The starting design is an antibody Fv set against a cold-shock protein from Rhodobacterales. CDR-H3 of the heavy chain (HC) and CDR-L1 of the light chain (LC) cover aromatic side chains on the target's strands, while CDR-H2 meets a neighboring loop and CDR-H1 reaches a helix.

Target: MANGTVKWFNPGKGFGFIQPENGRKDVFLHISALERAGLSQIDDGQKVTFEIETGRDGRESAKDLELA

Starting design: VH: EVQLVESGGGLVQPGGSLRLSCAASGFTFSFYAMNWVRQAPGKGLEWVGEIENKLGGYTTHYAESVKGRFTISRDDSKNSLYLQMNSLKTEDTAVYYCARFWPFEITSSGDDYYGNPWGQGTTVTVSS VL: DIVMTQTPLSLSVTPGQPASISCKSSQSIVPKYEISLLNWVLQKPGQSPQRLIYEVSKRASGVPDRFSGSGSGTDFTLKISRVEAEDVGVYYCMQLLDPYTFGQGTKLEIK

Backbone model:
């Protein structure tokens, strides 16, 4: 369980980034995470909780997203 | 397995029209902007245009060489991408590819993250 | 539109030797959304194109580490540290700022 704030999300491109509270590098937010959470858009500055999944290139992505 | 399959190519006279289709499978088609790219015989790749996803309002973008003549559309319920080509010219002769251009590779954990698939192409020949 | 200019347009290389391909953009490829939207694509003979490098320098899955990308702003480079026979094909740089554009392609051959 991680906590962070949505930095931005671009719905037309299908992705954005979350800034974690602990000063870690930004976490990628894919449109599928919004859909699974029942969201079609999310505002800059929205506080969220999420789990981190690491891809093959080392990029951290959010899953199990919830509004906080 | 992510797959894109183009169809509808053929021989057409200058000034004619043709409609290409691209069938998508193995990914959640509605999440992604989709693209057409063409390659004239013996030439390089040329981007033709893009259609954004539903959340992007299905906004379309076109290369200058095809504006006003080509129209991209999609049907998310059929996982299908289309290219309507009107007022065809001999310089439109090419293999036409559909493709998804996602800017990175993110995961292989069973989520819908995914390379940049290209179809096999469909050939359009414009000649009299 | 951002024009992507590749040099050289053709390269003939002895196996085991390095190769370098330059791609220059007509305007800066400034990171949008905190990602660098510059890719390299390889089209092997008789095949559909495939992504080789994304985000300027990251290798796509399955791409050997002899391939490397670098650059910023308007100047980008693809290097192959030791060319092998399976590297033949046409290499394109590609930018993903709207509208998307490709370089002219660089044909790599083995001599």
């Amino acid at each position: 369980m991680a906590n962070g704030t949505v930095k931005w999300f671009n719905p037309g491109k299908g992705f954005g980034f979350i800034q974690p509270e602990n000063g870690r590098k930004d976490v990628f937010l894919h449109i599928s995470a919004l859909e699974r959470a029942g969201l079609s858009q999310i505002d800059d500055g929205q506080k969220v909780t999420f789990e981190i999944e690491t891809g093959r290139d080392g990029r951290e992505s959010a899953k199990d997203l919830e509004l906080a | 397995e992510v797959q894109l399959v183009e169809s509808g190519g053929g021989l057409v006279q200058p000034g004619g029209s043709l409609r290409l289709s691209c069938a998508a499978s193995g990914f959640t088609f509605s999440f992604y902007a989709m693209n057409w790219v063409r390659q004239a015989p013996g030439k390089g790749l040329e981007w033709v245009g893009e259609i954004e996803n539903k959340l992007g309002g299905y906004t379309t973008h076109y290369a200058e060489s095809v504006k006003g003549r080509f129209t991209i559309s999609r049907d998310d319920s059929k996982n299908s991408l289309y290219l309507q080509m009107n007022s065809l010219k001999t310089e439109d002769t090419a293999v036409y590819y559909c493709a998804r251009f996602w800017p990175f590779e993110i995961t292989s954990s069973g989520d819908d993250y995914y390379g940049n698939p290209w179809g096999q192409g469909t050939t359009v020949t414009v000649s009299s | 539109d951002i024009v992507m200019t590749q040099t050289p347009l053709s390269l003939s290389v002895t196996p085991g030797q390095p190769a370098s391909i330059s791609c220059k953009s007509s305007q800066s490829i400034v990171p949008k959304y905190e990602i660098s939207l510059l890719n390299w694509v390889l089209q092997k003979p008789g095949q559909s194109p495939q992504r080789l490098i994304y985000e300027v320098s990251k290798r796509a899955s399955g791409v050997p580490d002899r391939f490397s990308g670098s650059g910023s702003g308007t100047d980008f480079t693809l290097k192959i540290s030791r060319v092998e026979a399976e590297d033949v094909g046409v290499y394109y740089c590609m930018q993903l700022l709207d509208p998307y554009t490709f370089g002219q392609g660089t044909k790599l051959e083995i001599k």

Antibody residues carry HC or LC and are numbered sequentially along each chain; all others belong to the target. Every structure and change in binding described here is a computed prediction, not a measurement.

## Mutant 1

HC Ser109→Gly + LC Tyr33→Leu is predicted to leave binding about unchanged. Hydrogen bonds to target Glu53 and Asn10 disappear, perhaps offset by the glycine's backbone bond to Arg36 and the leucine's contacts with Lys7 and Trp8.

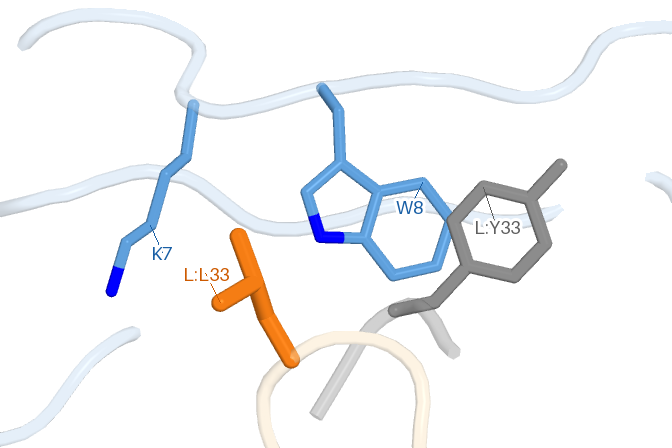
LC Tyr33→Leu beside target Lys7 and Trp8, with the old side chain gray, the new one orange and target residues blue. Dashes in these pictures mark polar contacts in a single prediction; the text follows the consensus of the predictions, so the two can differ.

## Mutant 2

HC Tyr32→Thr + HC Phe104→Val + HC Ser108→Gln has little effect on predicted stability. Threonine drops the hydrogen bond to target His30, and valine leaves Phe15, Phe28 and Arg59. The antibody repositions, and a new salt bridge from HC Glu52 to Lys13 may compensate.

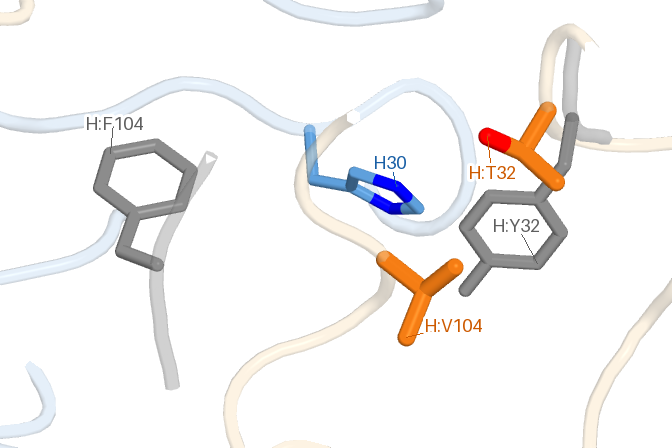
HC Phe104→Val and HC Tyr32→Thr near target His30.

## Mutant 3

HC Ser108→His + HC Ser109→Tyr is predicted to stabilize the complex. Histidine takes over hydrogen bonding to target Glu53, bonds to the Ala62 backbone and rests against Ser61 and Lys63. Tyrosine lies on the helix at Ser32 and Arg36. The larger side chains probably cover surface that the serines leave open. This mutant replaces the starting design as the current lead.

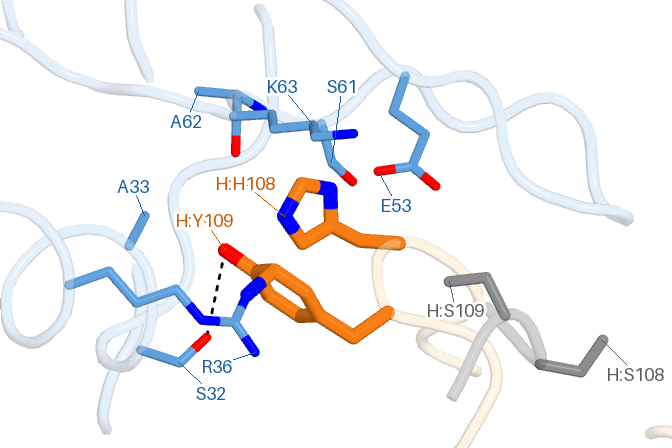
HC Ser108→His and HC Ser109→Tyr among target Ser32, Arg36, Glu53, Ser61 and Lys63.

## Mutant 4

HC Glu50→Asp + HC Pro103→Thr + HC Ile106→Leu is predicted to weaken binding. Aspartate, one carbon shorter, loses the salt bridge to target Lys13, and threonine loses proline's contact with Phe15. Leucine keeps Phe28 and adds His30, but HC Trp102 leaves both, suggesting a disturbed CDR-H3.

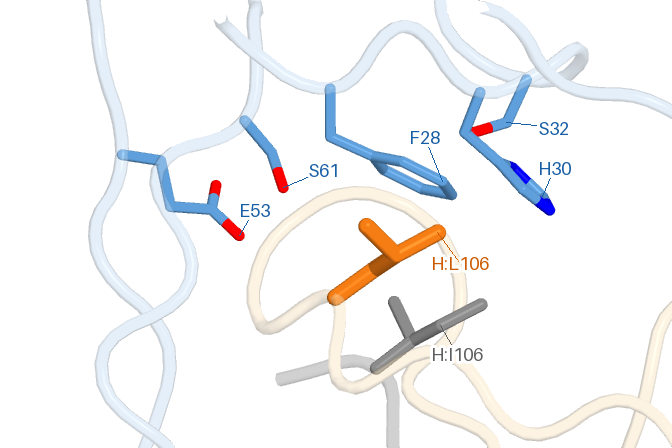
HC Ile106→Leu beside target Phe28 and His30.

## Mutant 5

HC Asn53→Tyr + HC Tyr114→Glu is predicted to destabilize the complex. The new tyrosine retains target Pro11 and Gly12 and adds Gly14 and Ile31, while glutamate pairs with Arg56. HC Trp102 loses Gly14, but the contacts do not readily explain the decline.

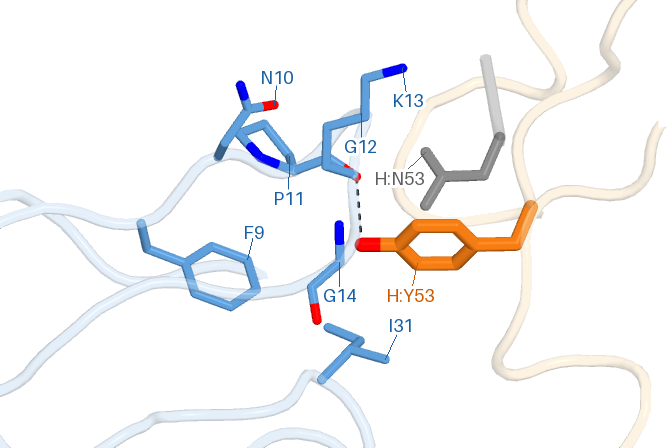
HC Asn53→Tyr beside target Pro11, Gly12, Gly14 and Ile31.

## Mutant 6

With HC Glu52→Tyr + HC His108→Ser, predicted binding holds about level. Tyrosine keeps target Gly12 and adds Lys13, whereas serine gives up histidine's hydrogen bonds. Either those bonds matter little or gains elsewhere balance them.

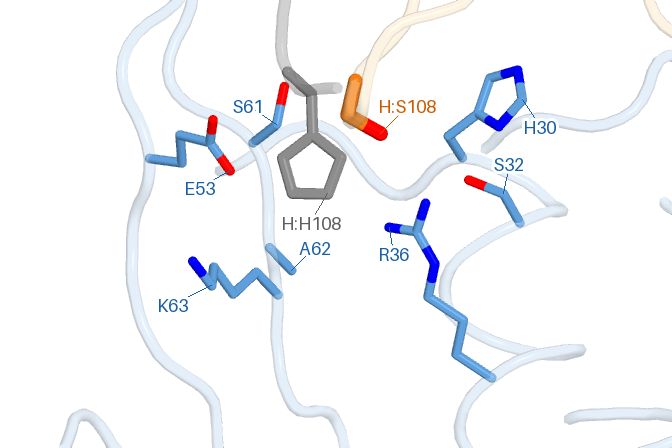
HC His108→Ser near target His30, Ser32, Glu53 and Ser61.

## Mutant 7

HC Ile106→Val + HC Gly110→Asp + HC Asp112→Tyr makes little predicted difference. Valine preserves the hydrophobic contact with target Phe28, and the other two positions have no lasting contact before or after.

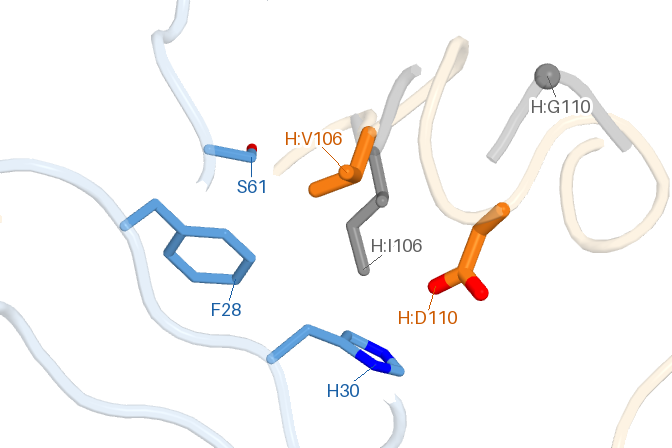
HC Ile106→Val and HC Gly110→Asp with target Phe28, His30 and Ser61.

## Mutant 8

Together, HC Gly56→Glu + HC Ile106→Val + LC Tyr54→Leu are predicted to weaken binding. Glutamate settles against target Pro11 and Gly12, but valine only grazes Phe28, and leucine cannot supply tyrosine's hydrogen bond to Asp57. Since mutant 7 tolerates the valine, the other edits or the combination are likelier causes.

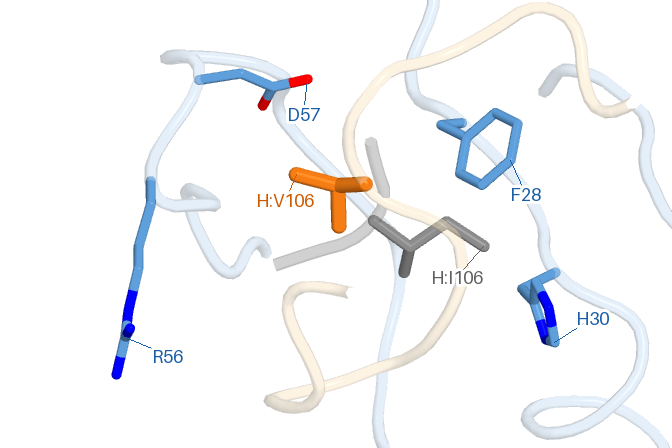
HC Ile106→Val near target Phe28 and Asp57.

## Mutant 9

HC Leu55→Lys + LC Glu34→Phe is predicted to destabilize the complex. Lysine still lies against target Pro11 and Ile31, but phenylalanine forfeits the salt bridge to Lys7. The bridge from HC Glu50 to Lys13 also breaks, so lost charge pairing is a plausible cause.

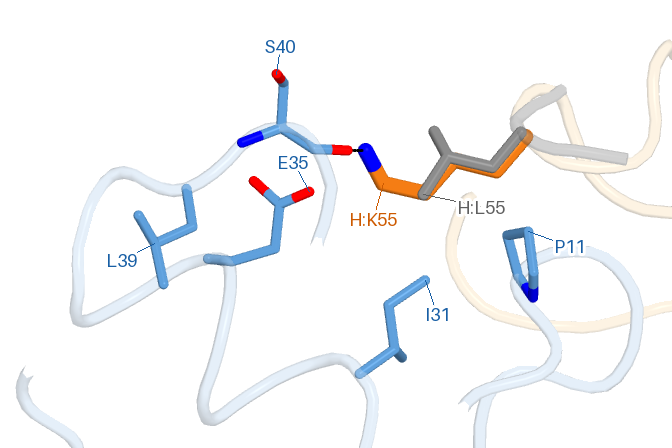
HC Leu55→Lys beside target Pro11, Ile31 and Ser40.

## Mutant 10

HC His108→Leu + LC Tyr54→Arg is predicted to be roughly neutral. Leucine maintains contact with target Ser61 and Lys63 without histidine's hydrogen bonds. Arginine replaces the hydrogen bond to Asp57 with a salt bridge, so that carboxylate keeps a partner.

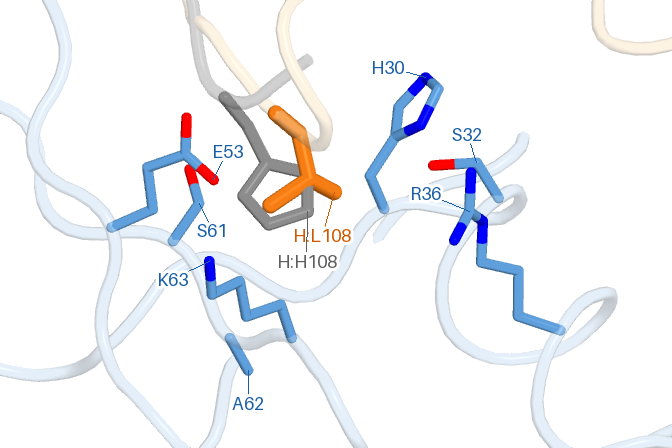
HC His108→Leu beside target Glu53, Ser61 and Lys63.

## Mutant 11

HC Glu52→Tyr + HC Trp102→Asp + HC His108→Ser is predicted to strengthen binding. Tryptophan spreads across target Gly14, Phe15, Phe28 and His30, whereas aspartate meets only His30 and hydrogen-bonds to it. Tyrosine stays on Gly12, and serine merely brushes the Glu53 region.

Mutant 6 carries the other two edits without benefit, which points to HC Asp102 in this background. A compact polar partner may suit His30 better than a bulky ring, despite covering less surface. All three edits pass into the current lead.

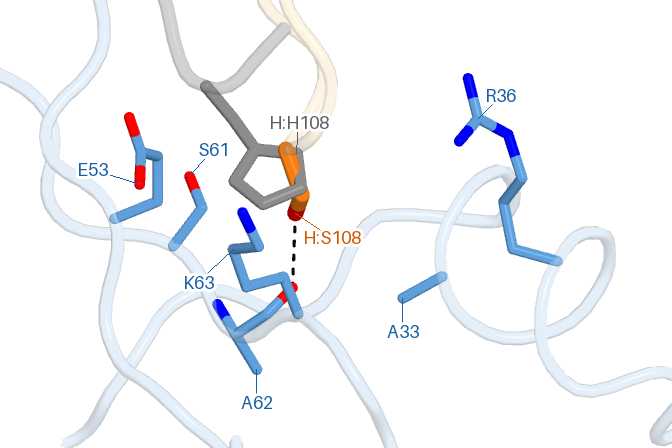
HC His108→Ser near target Glu53, Ser61, Ala62 and Lys63.

## Mutant 12

HC Ser108→Val + LC Tyr54→Lys is predicted to destabilize the complex. Valine places a nonpolar group against target Glu53, and lysine, despite its complementary charge, fails to hold Asp57. Either carboxylate may be left poorly satisfied.

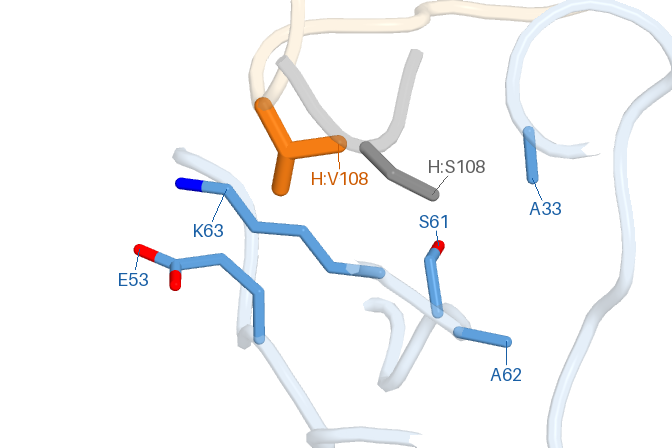
HC Ser108→Val beside target Glu53 and Ser61.

## Mutant 13

For HC Phe104→Trp + HC Asp112→Lys, the prediction is weaker binding. Tryptophan keeps target Phe15 and Phe28, and the other position remains out of contact. HC Asp102 loses its hydrogen bond to His30, possibly because the larger ring crowds the loop.

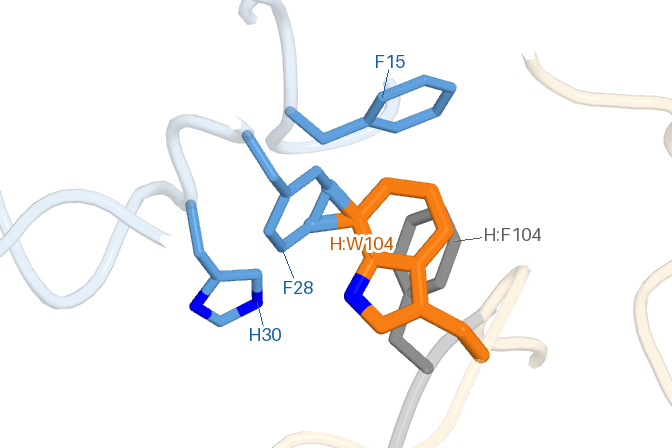
HC Phe104→Trp beside target Phe15, Phe28 and His30.

## Mutant 14

HC Tyr52→His + LC Lys32→Leu + LC Tyr100→Trp leaves predicted stability much the same. Histidine retains target Gly12, and neither new LC side chain engages the target. The antibody shifts, regaining the bridge from HC Glu50 to Lys13 but losing the bond from HC Thr28 to Glu35, apparently an even trade.

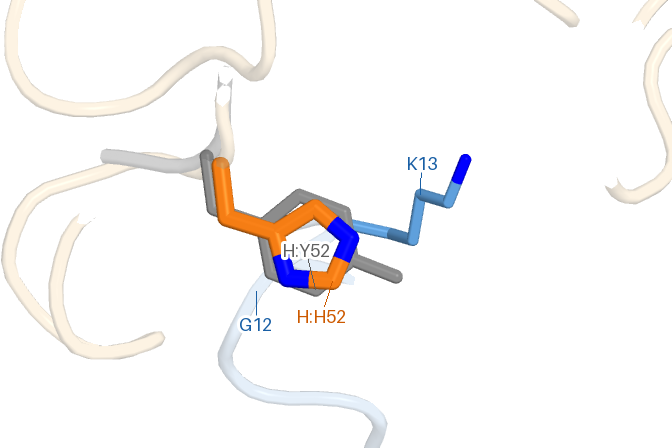
HC Tyr52→His beside target Gly12 and Lys13.

## Mutant 15

HC Tyr32→Val + LC Ser61→Tyr is predicted to weaken binding. HC Tyr32 lies against target Ile31 and hydrogen-bonds to Glu35; the short, nonpolar valine does neither. The LC position only skims Arg56 either way, so the lost helix contacts seem the likelier cause, although mutant 2 tolerates threonine here in a different pose.

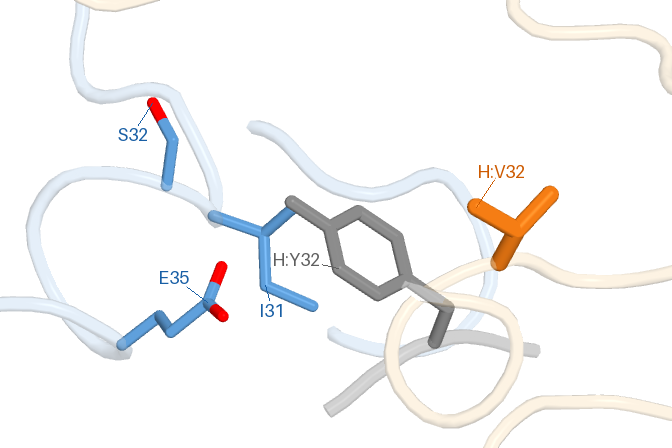
HC Tyr32→Val near target Ile31, Ser32 and Glu35.

## Mutant 16

The pair HC Phe31→Arg + HC Phe104→Ile is predicted to destabilize the complex. Arginine forms a salt bridge with target Glu35 but leaves Leu34, Gly38 and Leu39, while isoleucine keeps Phe28 and loses Phe15. The new charge pair apparently cannot repay the lost aromatic packing.

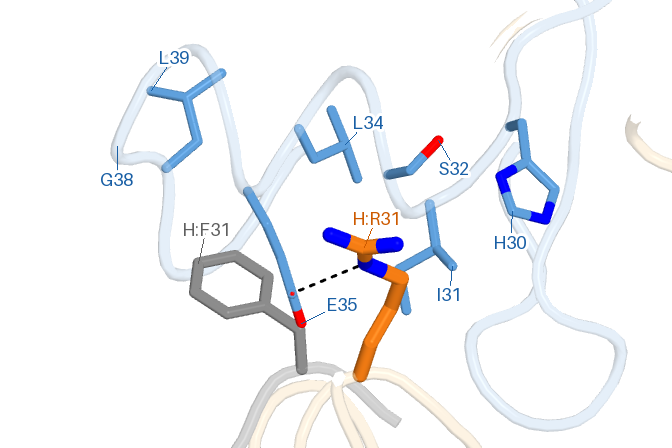
HC Phe31→Arg near target Ile31, Leu34, Glu35 and Leu39.

## Mutant 17

HC Tyr52→Glu + HC Asn53→Leu is predicted to strengthen binding greatly. Glutamate keeps target Gly12 and forms a salt bridge with Lys13, which also regains HC Glu50. Where asparagine hardly reaches Pro11 and Ile31, leucine nestles against Gly12, Lys13 and Ile31, and its backbone hydrogen-bonds to that of Gly12. Charge pairing and nonpolar packing probably secure this loop together, though neither edit is tested alone. Both enter the current lead.

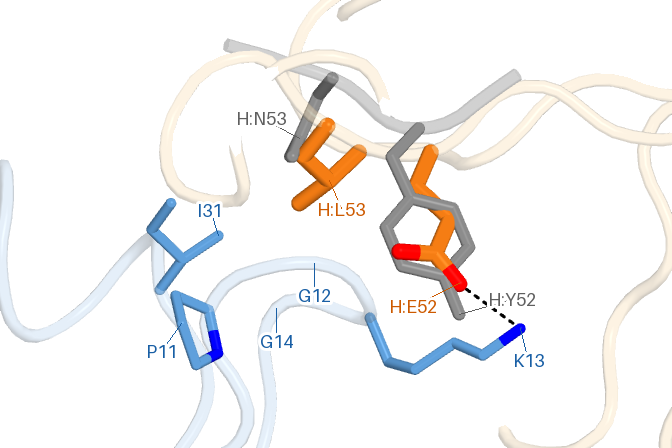
HC Tyr52→Glu and HC Asn53→Leu beside target Gly12, Lys13 and Ile31.

## What the target favors

Mutant 17 ranks highest, with predicted binding far stronger than that of the starting design. Its net edits are HC Asn53→Leu + HC Trp102→Asp + HC Ser109→Tyr.

Final design: VH: EVQLVESGGGLVQPGGSLRLSCAASGFTFSFYAMNWVRQAPGKGLEWVGEIELKLGGYTTHYAESVKGRFTISRDDSKNSLYLQMNSLKTEDTAVYYCARFDPFEITSYGDDYYGNPWGQGTTVTVSS VL: DIVMTQTPLSLSVTPGQPASISCKSSQSIVPKYEISLLNWVLQKPGQSPQRLIYEVSKRASGVPDRFSGSGSGTDFTLKISRVEAEDVGVYYCMQLLDPYTFGQGTKLEIK

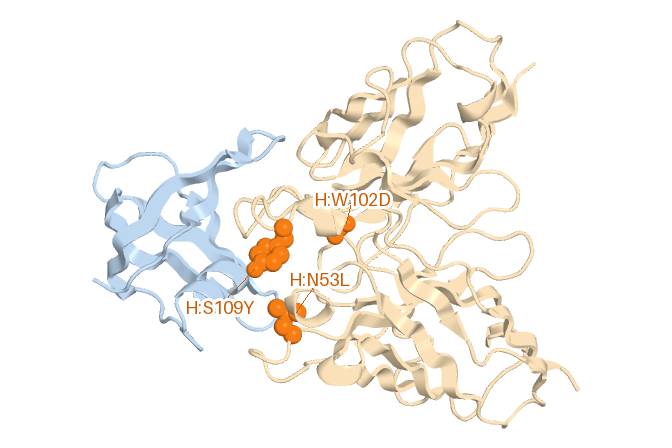
The final complex, with the target pale blue, the antibody pale orange and side chains that differ from the start as orange spheres.

The predictions favor hydrophobic cover for target Trp8, Phe15, Phe17 and Phe28, supplied by HC Phe104, LC Tyr33 and LC Ile35. Near His30 they prefer the small, polar HC Asp102 to tryptophan, although its hydrogen bond does not persist in the final model. Aromatic HC Phe31 and HC Tyr109 lie on the helix, while aliphatic HC Leu53 and HC Leu55 fit between Ile31 and the loop containing Gly12.

Around this center, the favored design supplies polar partners: HC Glu50 and HC Glu52 for Lys13, LC Glu34 for Lys7, HC Glu105 for Arg56, LC Glu55 for Arg59, and the hydroxyls of LC Tyr54 and HC Ser108 for Asp57 and Glu53, respectively.

The cautions are tentative because the edits come in groups. The predictions disfavor combinations that shorten HC Glu50, remove the charge of LC Glu34, put leucine or lysine at LC 54, or place tyrosine at HC 53. Once HC Asp102 is present, they also favor keeping the aromatic side chains of HC Phe31, HC Tyr32 and HC Phe104 as they are.